The target was exodeoxyribonuclease III from Pseudomonadota.

Target sequence: MKISTWNVNSLTARLPHVLDWLAANPVDVLALQELKLTDDKFPHQALGEAGYAAVAFGQKTYNGVALLTRAPLAAQAVVRNIPGFADESARVIAATLEAPGGPLRVVNGYFVNGQAPGSDKFDYKMSWLRALRDWLREELAAHPRLVLLGDFNIAPEDRDSYDPVGLAETIHHTSEERHHFQALLGLGLADAFRLFEQPDKSFSWWDYRMLGYQKNRGLRIDHILISQPLVAQATACHIDRVPRKWPKPSDHAPVTLELA

Starting minibinder sequence: MTLDEKIKIVDNGNYSSIEKLRKIGMYLFAEYMDKGRIPKKTYKKAQKLARKYAKKLNKASRSSDTQYKFMEKIAKDYLKELKELLKEDKK

Predicted complex (target, then binder):
Amino acid sequence: MKISTWNVNSLTARLPHVLDWLAANPVDVLALQELKLTDDKFPHQALGEAGYAAVAFGQKTYNGVALLTRAPLAAQAVVRNIPGFADESARVIAATLEAPGGPLRVVNGYFVNGQAPGSDKFDYKMSWLRALRDWLREELAAHPRLVLLGDFNIAPEDRDSYDPVGLAETIHHTSEERHHFQALLGLGLADAFRLFEQPDKSFSWWDYRMLGYQKNRGLRIDHILISQPLVAQATACHIDRVPRKWPKPSDHAPVTLELA
Amino acid sequence: MTLDEKIKIVDNGNYSSIEKLRKIGMYLFAEYMDKGRIPKKTYKKAQKLARKYAKKLNKASRSSDTQYKFMEKIAKDYLKELKELLKEDKK
Repeated sequence: MKISTWNVNSLTARLPHVLDWLAANPVDVLALQELKLTDDKFPHQALGEAGYAAVAFGQKTYNGVALLTRAPLAAQAVVRNIPGFADESARVIAATLEAPGGPLRVVNGYFVNGQAPGSDKFDYKMSWLRALRDWLREELAAHPRLVLLGDFNIAPEDRDSYDPVGLAETIHHTSEERHHFQALLGLGLADAFRLFEQPDKSFSWWDYRMLGYQKNRGLRIDHILISQPLVAQATACHIDRVPRKWPKPSDHAPVTLELA
Repeated sequence: MTLDEKIKIVDNGNYSSIEKLRKIGMYLFAEYMDKGRIPKKTYKKAQKLARKYAKKLNKASRSSDTQYKFMEKIAKDYLKELKELLKEDKK
């Protein structure tokens, strides 16, 4: 089973890339972030012709998340946003899949960016992360086989940044954000990418400006966290940089987990 | 283990100046957010202090004149101000 996450930075702009990528990479689940469209505009027909059903939670202009599943996988018990946390932004969609080996809970998050430490958006990020952690504690109790994936907007360690000293305590690099990432791991989740040896300077996002991708000035902020029953099944986790080379690409690369 | 003990361990440990700032920042946030042992007002002051010294370490790390003494002094100054901040709010 292959499970991927990709912040597409507008699905309208990136639908051709998503379709080309799925044709070359027929994964079982693809989690999308930054759809930037409402549910009535979600391209169900084009994805369906590619063999993918979808559940979506979108909004106009900003945000939006979806889960794409390859037949015969079907999303059930769908949750939109964090239960009990009032949020106007469409950031979370979760579903249960009837996978080989039993039910699989998939939680797709477009984590708050947070703008800058000390801002109202950063305070929102902290409140959102607390609510996510508290909800996931309950989800893990109910769903032992769980995947939390998406755009976390957090570089968990110094090796996840091209300039960890120069960017220390700026957005994505704060002690508060890293504490929350550790708190998610403390629920019994593992960072799938770090279960395997990886090349140095492996990143999932690069600024469009200042030749960021060409100079490999990136961050690893797109993650796949897996519950302990899934750790023994994980055989690979990798970042696919190929779409970053395409014309008018997303600033993020897809990340894929392989389960035996 | 108390926050003061954790700060001493980090201060005396074999860590770079930026690692010390980060480890202490994580302990402070845990004391505030998870344990409720630091009032919100005190934590906001400590957060502002950490950002101030992170900027100083950033500037020192990019200078061609960067020496371990400059970065080490910045970390010592941070810890001194932090200890004073935490003592003041215990009154």

All structures and outcomes here came from a prediction model rather than from measurement, and real binding may differ.

Summary for Q47M: a neutral change in predicted binding. Gln47, in the binder's third helix, had donated a hydrogen bond to the target's Glu176. Methionine could not, and only grazed Glu176 and target Glu169, which suggested that the bond was dispensable. The starting design remained the incumbent.

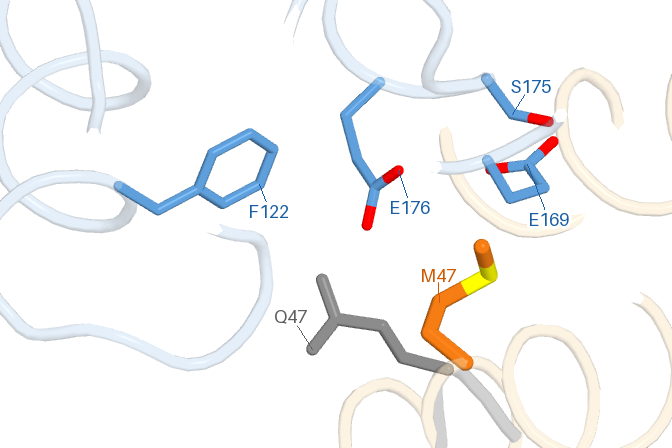
Q47M near target Glu169 and Glu176, with the old side chain in gray, the new one in orange and target residues in blue. The close-ups each come from a single predicted structure, whose polar contacts are dashed; a bond that most other predictions lack is treated as absent in the text.

Computationally, the candidate carrying S61L bound unfavorably compared with the incumbent. Ser61, farther along the third helix, had only brushed target Val165. Leucine might seem a natural partner for valine, but the model could not place this binder with confidence, and the old contact did not explain why.

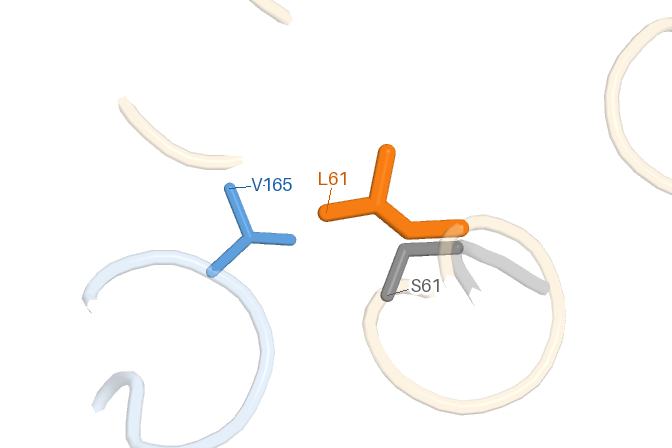
S61L beside target Val165, overlaid on the earlier design's pose.

Introducing D34T gave looser predicted binding. Asp34, in the binder's second helix, had formed a salt bridge with target Arg133 and a hydrogen bond with target His179. The candidate had no reliable binding mode, possibly because neutral threonine could not replace the charge pairing.

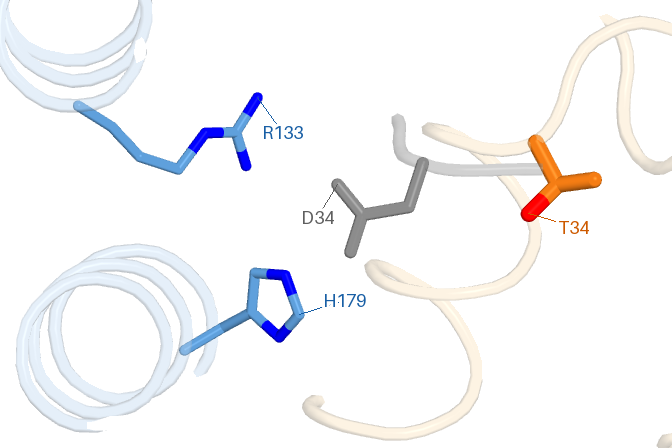
D34T with target Arg133 and His179, overlaid on the earlier design's pose.

Evaluated R22A. This candidate was predicted to bind more weakly than the incumbent. Arg22, in the second helix, had made a salt bridge with target Asp158 and a backbone hydrogen bond with target Ser175, while lying against the target's similarly charged Arg178. Alanine removed that likely repulsion along with nearly the whole side chain, and the binder's placement became uncertain.

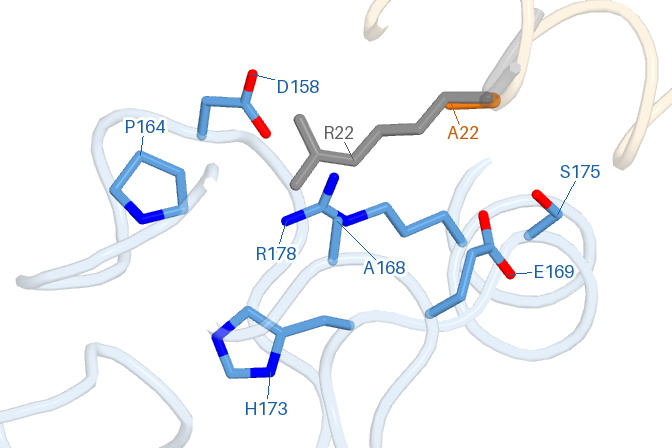
R22A among target Asp158, Ser175 and Arg178.

R22Q in the binder, when compared with the incumbent, produced much tighter predicted binding. Gln22 gave up the salt bridge but kept the backbone bond to Ser175. On the target it also rested against Ala168 and Glu169, and hydrogen-bonded to Glu169, Arg178 and the backbone of His173. Given the alanine result, removing the positive charge was evidently not enough: the site seemed to favor a neutral side chain able to donate and accept hydrogen bonds. Although binder Glu19 now sat near the target's likewise negative Asp158, this candidate became the incumbent.

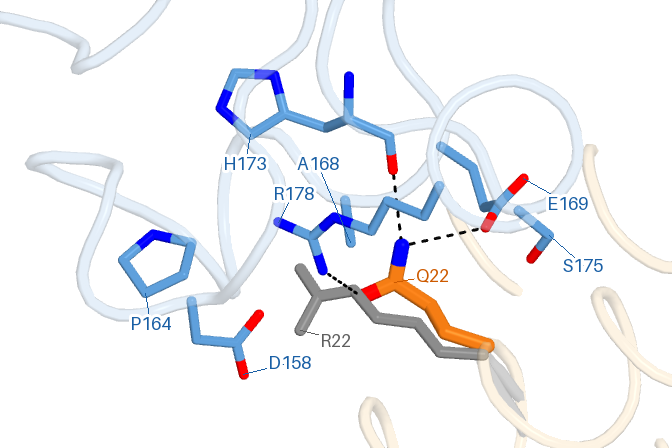
R22Q among target Ala168, Glu169, His173, Ser175 and Arg178.

Summary for R62F: a large predicted setback. In the incumbent, Arg62 of the third helix formed a salt bridge with Asp163 in a target loop. Phenylalanine offered that carboxylate neither charge nor hydrogen bonds, which may be why no dependable complex emerged.

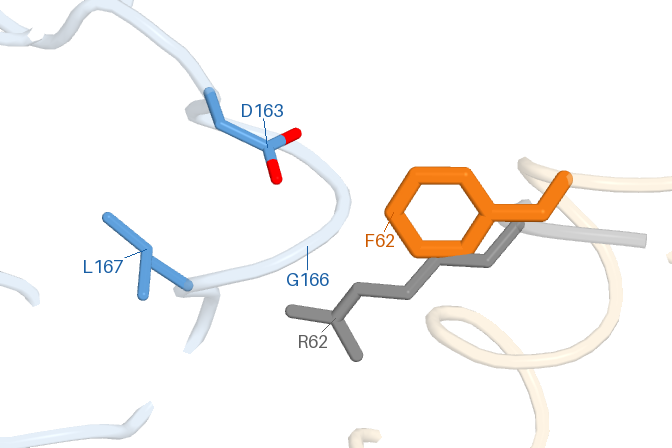
R62F near target Asp163, Gly166 and Leu167.

In the model, the candidate carrying E19Y+N58L bound far less favorably than the incumbent. Tyrosine removed the second-helix charge near target Asp158. Leucine replaced Asn58 of the third helix, which had touched target Gly166 and hydrogen-bonded to the backbone of Val165 and Gly166. The binder's position was left in doubt, and this candidate alone could not separate the mutations.

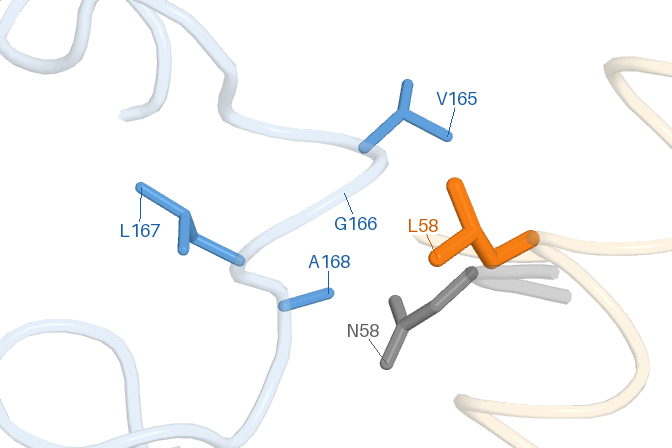
N58L, from E19Y+N58L, beside target Val165, Gly166, Leu167 and Ala168.

When N58L was introduced by itself, the prediction was much looser binding, again without a trustworthy placement. Leucine was therefore sufficient for a large loss, and the effect of E19Y remained unknown. Leucine is close to asparagine in size but has no polar group, so the target's exposed loop backbone probably needed a hydrogen-bonding partner here.

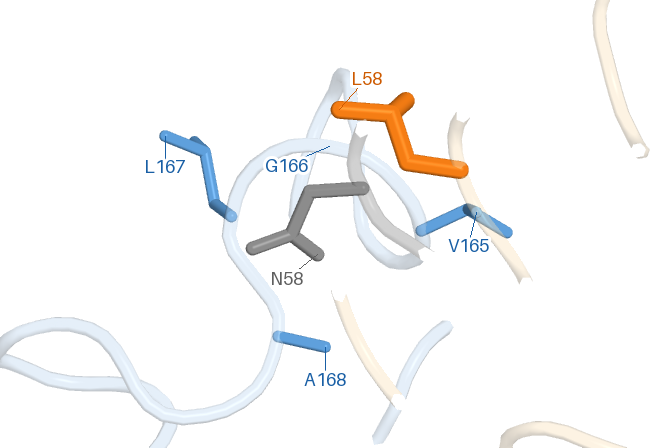
N58L alone beside target Val165, Gly166, Leu167 and Ala168.

Evaluated E19I+Q47E. This candidate was expected to bind far more weakly than the incumbent, and it did not dock convincingly. Isoleucine removed the charge near target Asp158, while glutamate put an acid where binder Gln47 had bonded to target Glu176. Since methionine had been tolerated at position 47 in the starting design, repulsion between the acids was a likelier cause than the lost bond, but E19I could also have contributed.

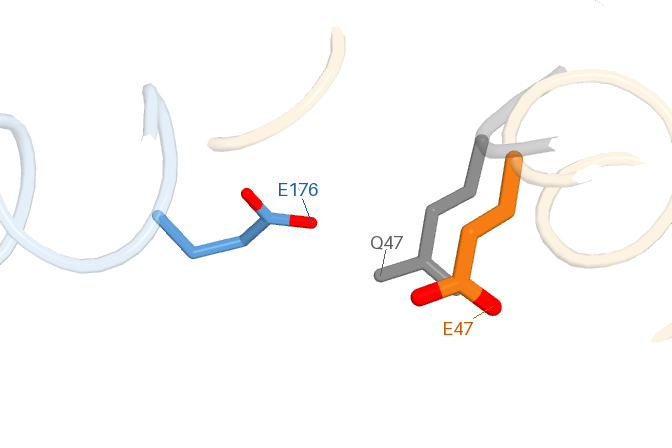
Q47E, from E19I+Q47E, beside target Glu176, overlaid on the earlier design's pose.

I18E in the binder produced much looser computed binding than the incumbent. Ile18, early in the second helix, had nestled against target Val165 and Ala168. The model found no convincing arrangement with glutamate, whose charge was presumably a poor match for this nonpolar patch.

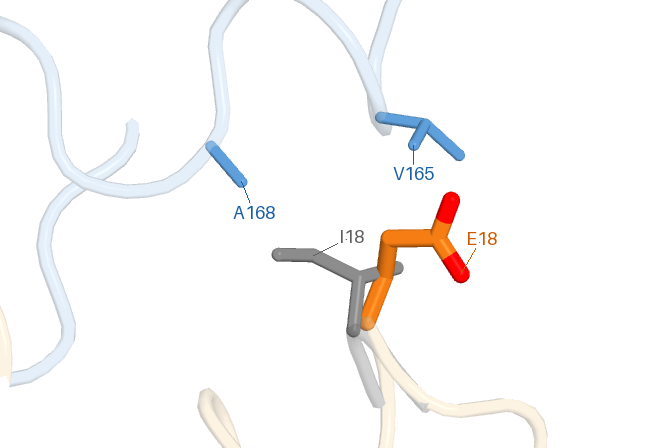
I18E with target Val165 and Ala168, overlaid on the earlier design's pose.

Summary for I18P: a large setback in predicted binding. Pro18 still met target Val165 but no longer reached Ala168. Binder Leu21 also lost its packing with target Glu169, although binder Gln22 gained some with target Arg178. Nonpolar character alone seemed insufficient, as proline has less reach than isoleucine and may have disturbed the helix.

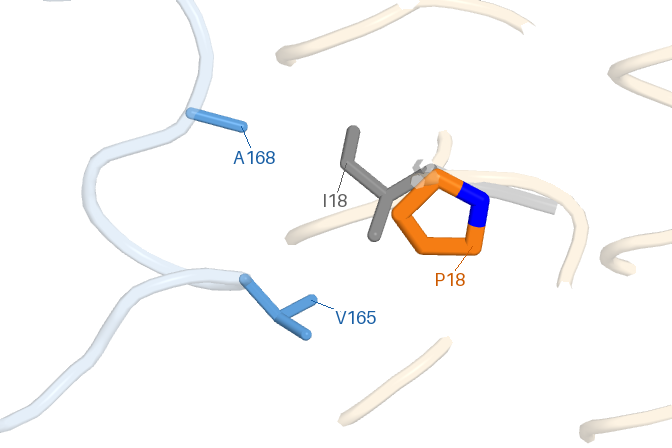
I18P next to target Val165 and Ala168.

Computationally, the candidate carrying N58R bound favorably compared with the incumbent. In place of asparagine's bonds to the Val165 and Gly166 backbone, Arg58 lay along target Gly166, Leu167 and Thr170 and hydrogen-bonded to the backbone of Ala168. Unlike leucine, it could still bond to the loop, and its length probably helped by covering more surface. Binder Gln22 lost its bond to target Arg178, and binder Met33 its contact with target Arg130, but N58R was carried forward.

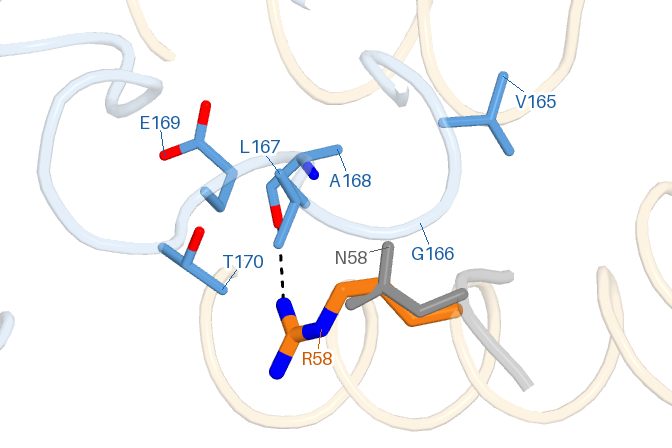
N58R along target Gly166, Leu167, Ala168 and Thr170.

Introducing G25H+S61Y gave tighter predicted binding. Gly25, in the second helix, had scarcely reached target Ser175, whereas His25 sat against it and hydrogen-bonded to target Glu176. Tyr61 turned serine's glancing contact into packing with target Val165 and Gly166. Elsewhere, binder Met26 met target His179, Met33 regained target Arg130, and Lys44 formed a salt bridge with target Asp123. Binder Leu21 lost contact with target Glu169, and binder Arg51 lost a salt bridge with Glu176.

Both mutations appeared to fill unused space, but neither could be credited alone. Leucine's earlier setback at position 61 also showed that added bulk there did not guarantee a gain. The pair joined the incumbent.

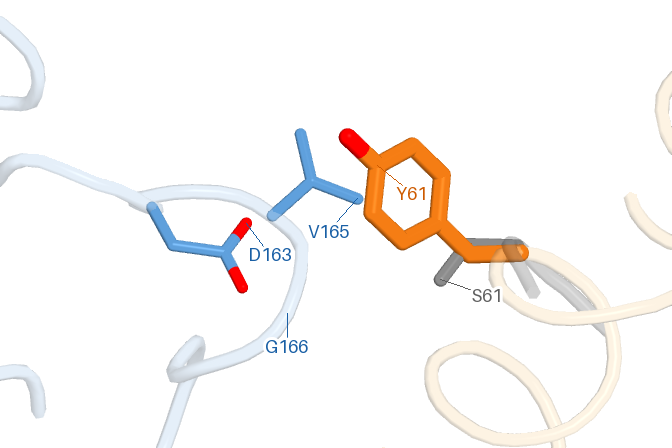
S61Y, from G25H+S61Y, near target Asp163, Val165 and Gly166.

Evaluated I18L+M26A. This candidate was predicted to bind about as strongly as the incumbent, which was retained. Leu18 covered target Val165 and Ala168 as isoleucine had. Met26, in the second helix, had lain across target Ser175, Arg178 and His179, while alanine only skimmed Ser175 and His179. Binder Gln22 lost its bond to the target's His173 backbone and binder Tyr61 its contact with Gly166, but binder Glu19 was no longer close to target Asp158. Either both mutations were tolerated or their effects offset each other.

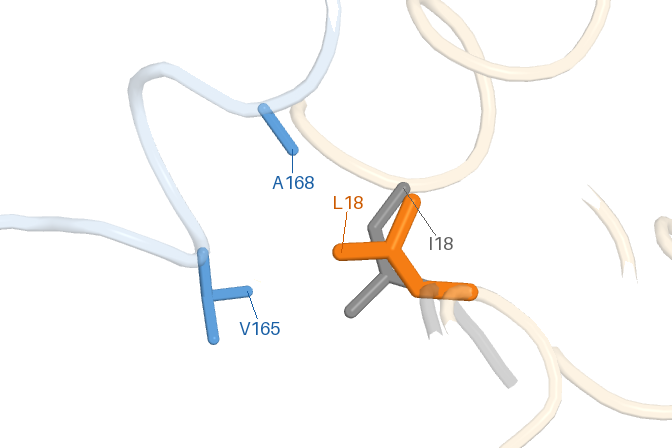
I18L, from I18L+M26A, next to target Val165 and Ala168.

D34N in the binder, when compared with the incumbent, produced looser predicted binding. Despite resembling aspartate in shape, Asn34 held no lasting contact with target Arg133, His179 or any other target residue. Binder Arg62 also lost its salt bridge with target Asp163. Together with the threonine result, this pointed to a need for negative charge at position 34.

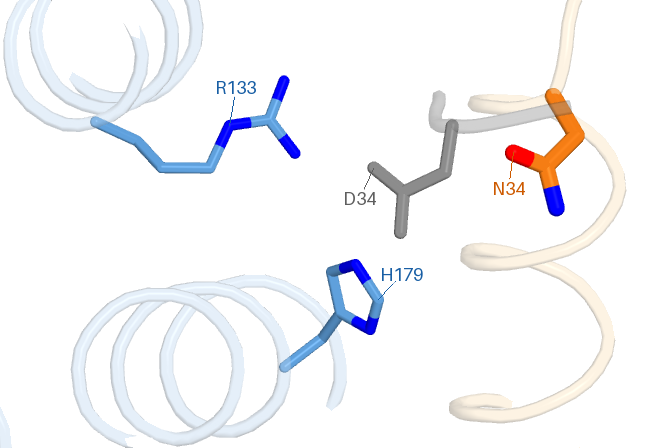
D34N with target Arg133 and His179.

Summary for A30E: no clear change in computed binding. Ala30, in the second helix, had been at the fringe of target His179, and the longer glutamate leaned against it. That gain may have been offset by the loss of binder Gln22's bond to the target's His173 backbone and binder Arg62's salt bridge with target Asp163. The mutation was not kept.

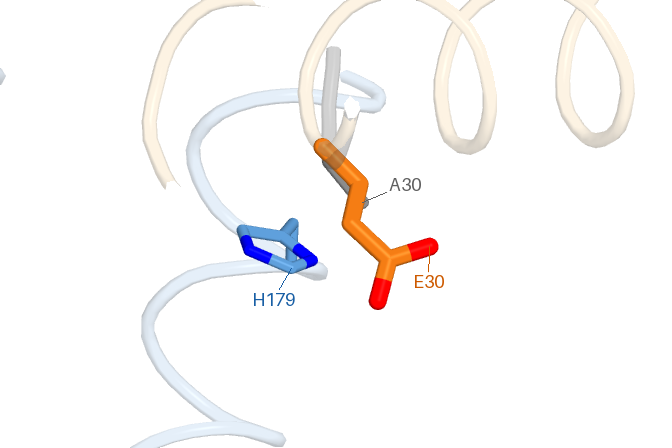
A30E beside target His179.

In the prediction, the candidate carrying F29K+K44N bound far less favorably than the incumbent. Phe29, in the second helix, had pressed against target Glu176, His179 and His180, and Lys44, in the third, had paired with target Asp123. The mutations removed a broad aromatic surface and a complementary charge, and no credible complex was obtained. Either loss, or both, could have been responsible.

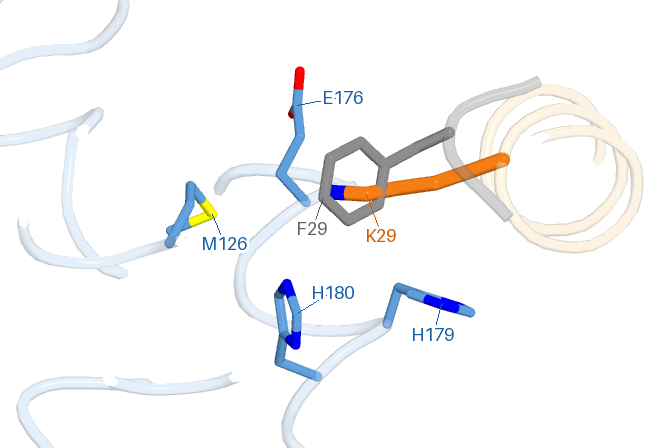
F29K, from F29K+K44N, among target Met126, Glu176, His179 and His180.

The best design overall carried R22Q+G25H+N58R+S61Y. It was predicted to bind far better than the starting design, with a confidently modelled interface.

Final sequence: MTLDEKIKIVDNGNYSSIEKLQKIHMYLFAEYMDKGRIPKKTYKKAQKLARKYAKKLRKAYRSSDTQYKFMEKIAKDYLKELKELLKEDKK

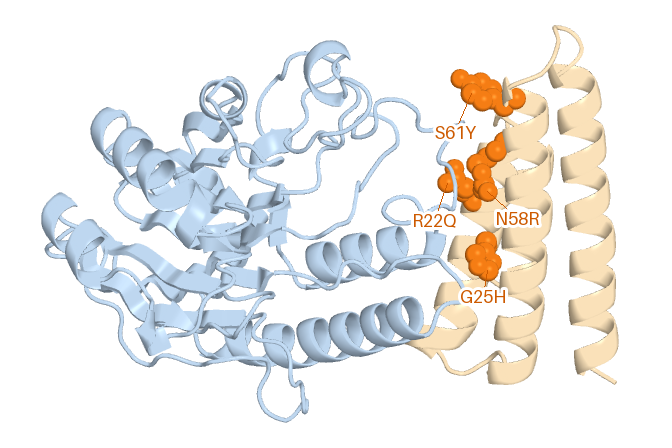
The final complex, with the target in pale blue, the binder in pale orange and side chains that differ from the start as orange spheres.

Against this target, the predictions favored a binder that engaged both the loop from Asp163 to His173 and the helix from Ser175 to His180. Between them, binder position 22 gave the largest gain with glutamine, a neutral hydrogen-bonding side chain, which did better than arginine or alanine. Along the loop, position 18 suited a sizeable aliphatic residue such as isoleucine or probably leucine, position 58 a polar residue able to bond to the backbone, best of all arginine, and position 62 a positive charge facing target Asp163. Position 34 favored an acid facing target Arg133.

Binder His25 and Tyr61 were supported only as a pair, and Phe29 and Lys44 were worth retaining, though they too were only changed together. Positions 26 and 30 looked more forgiving, as did position 47 with an uncharged side chain. The predictions argued against glutamate or proline at 18, leucine at 58 or 61, phenylalanine at 62, a neutral residue at 34 and, less certainly, an acid at 47 beside the target's Glu176.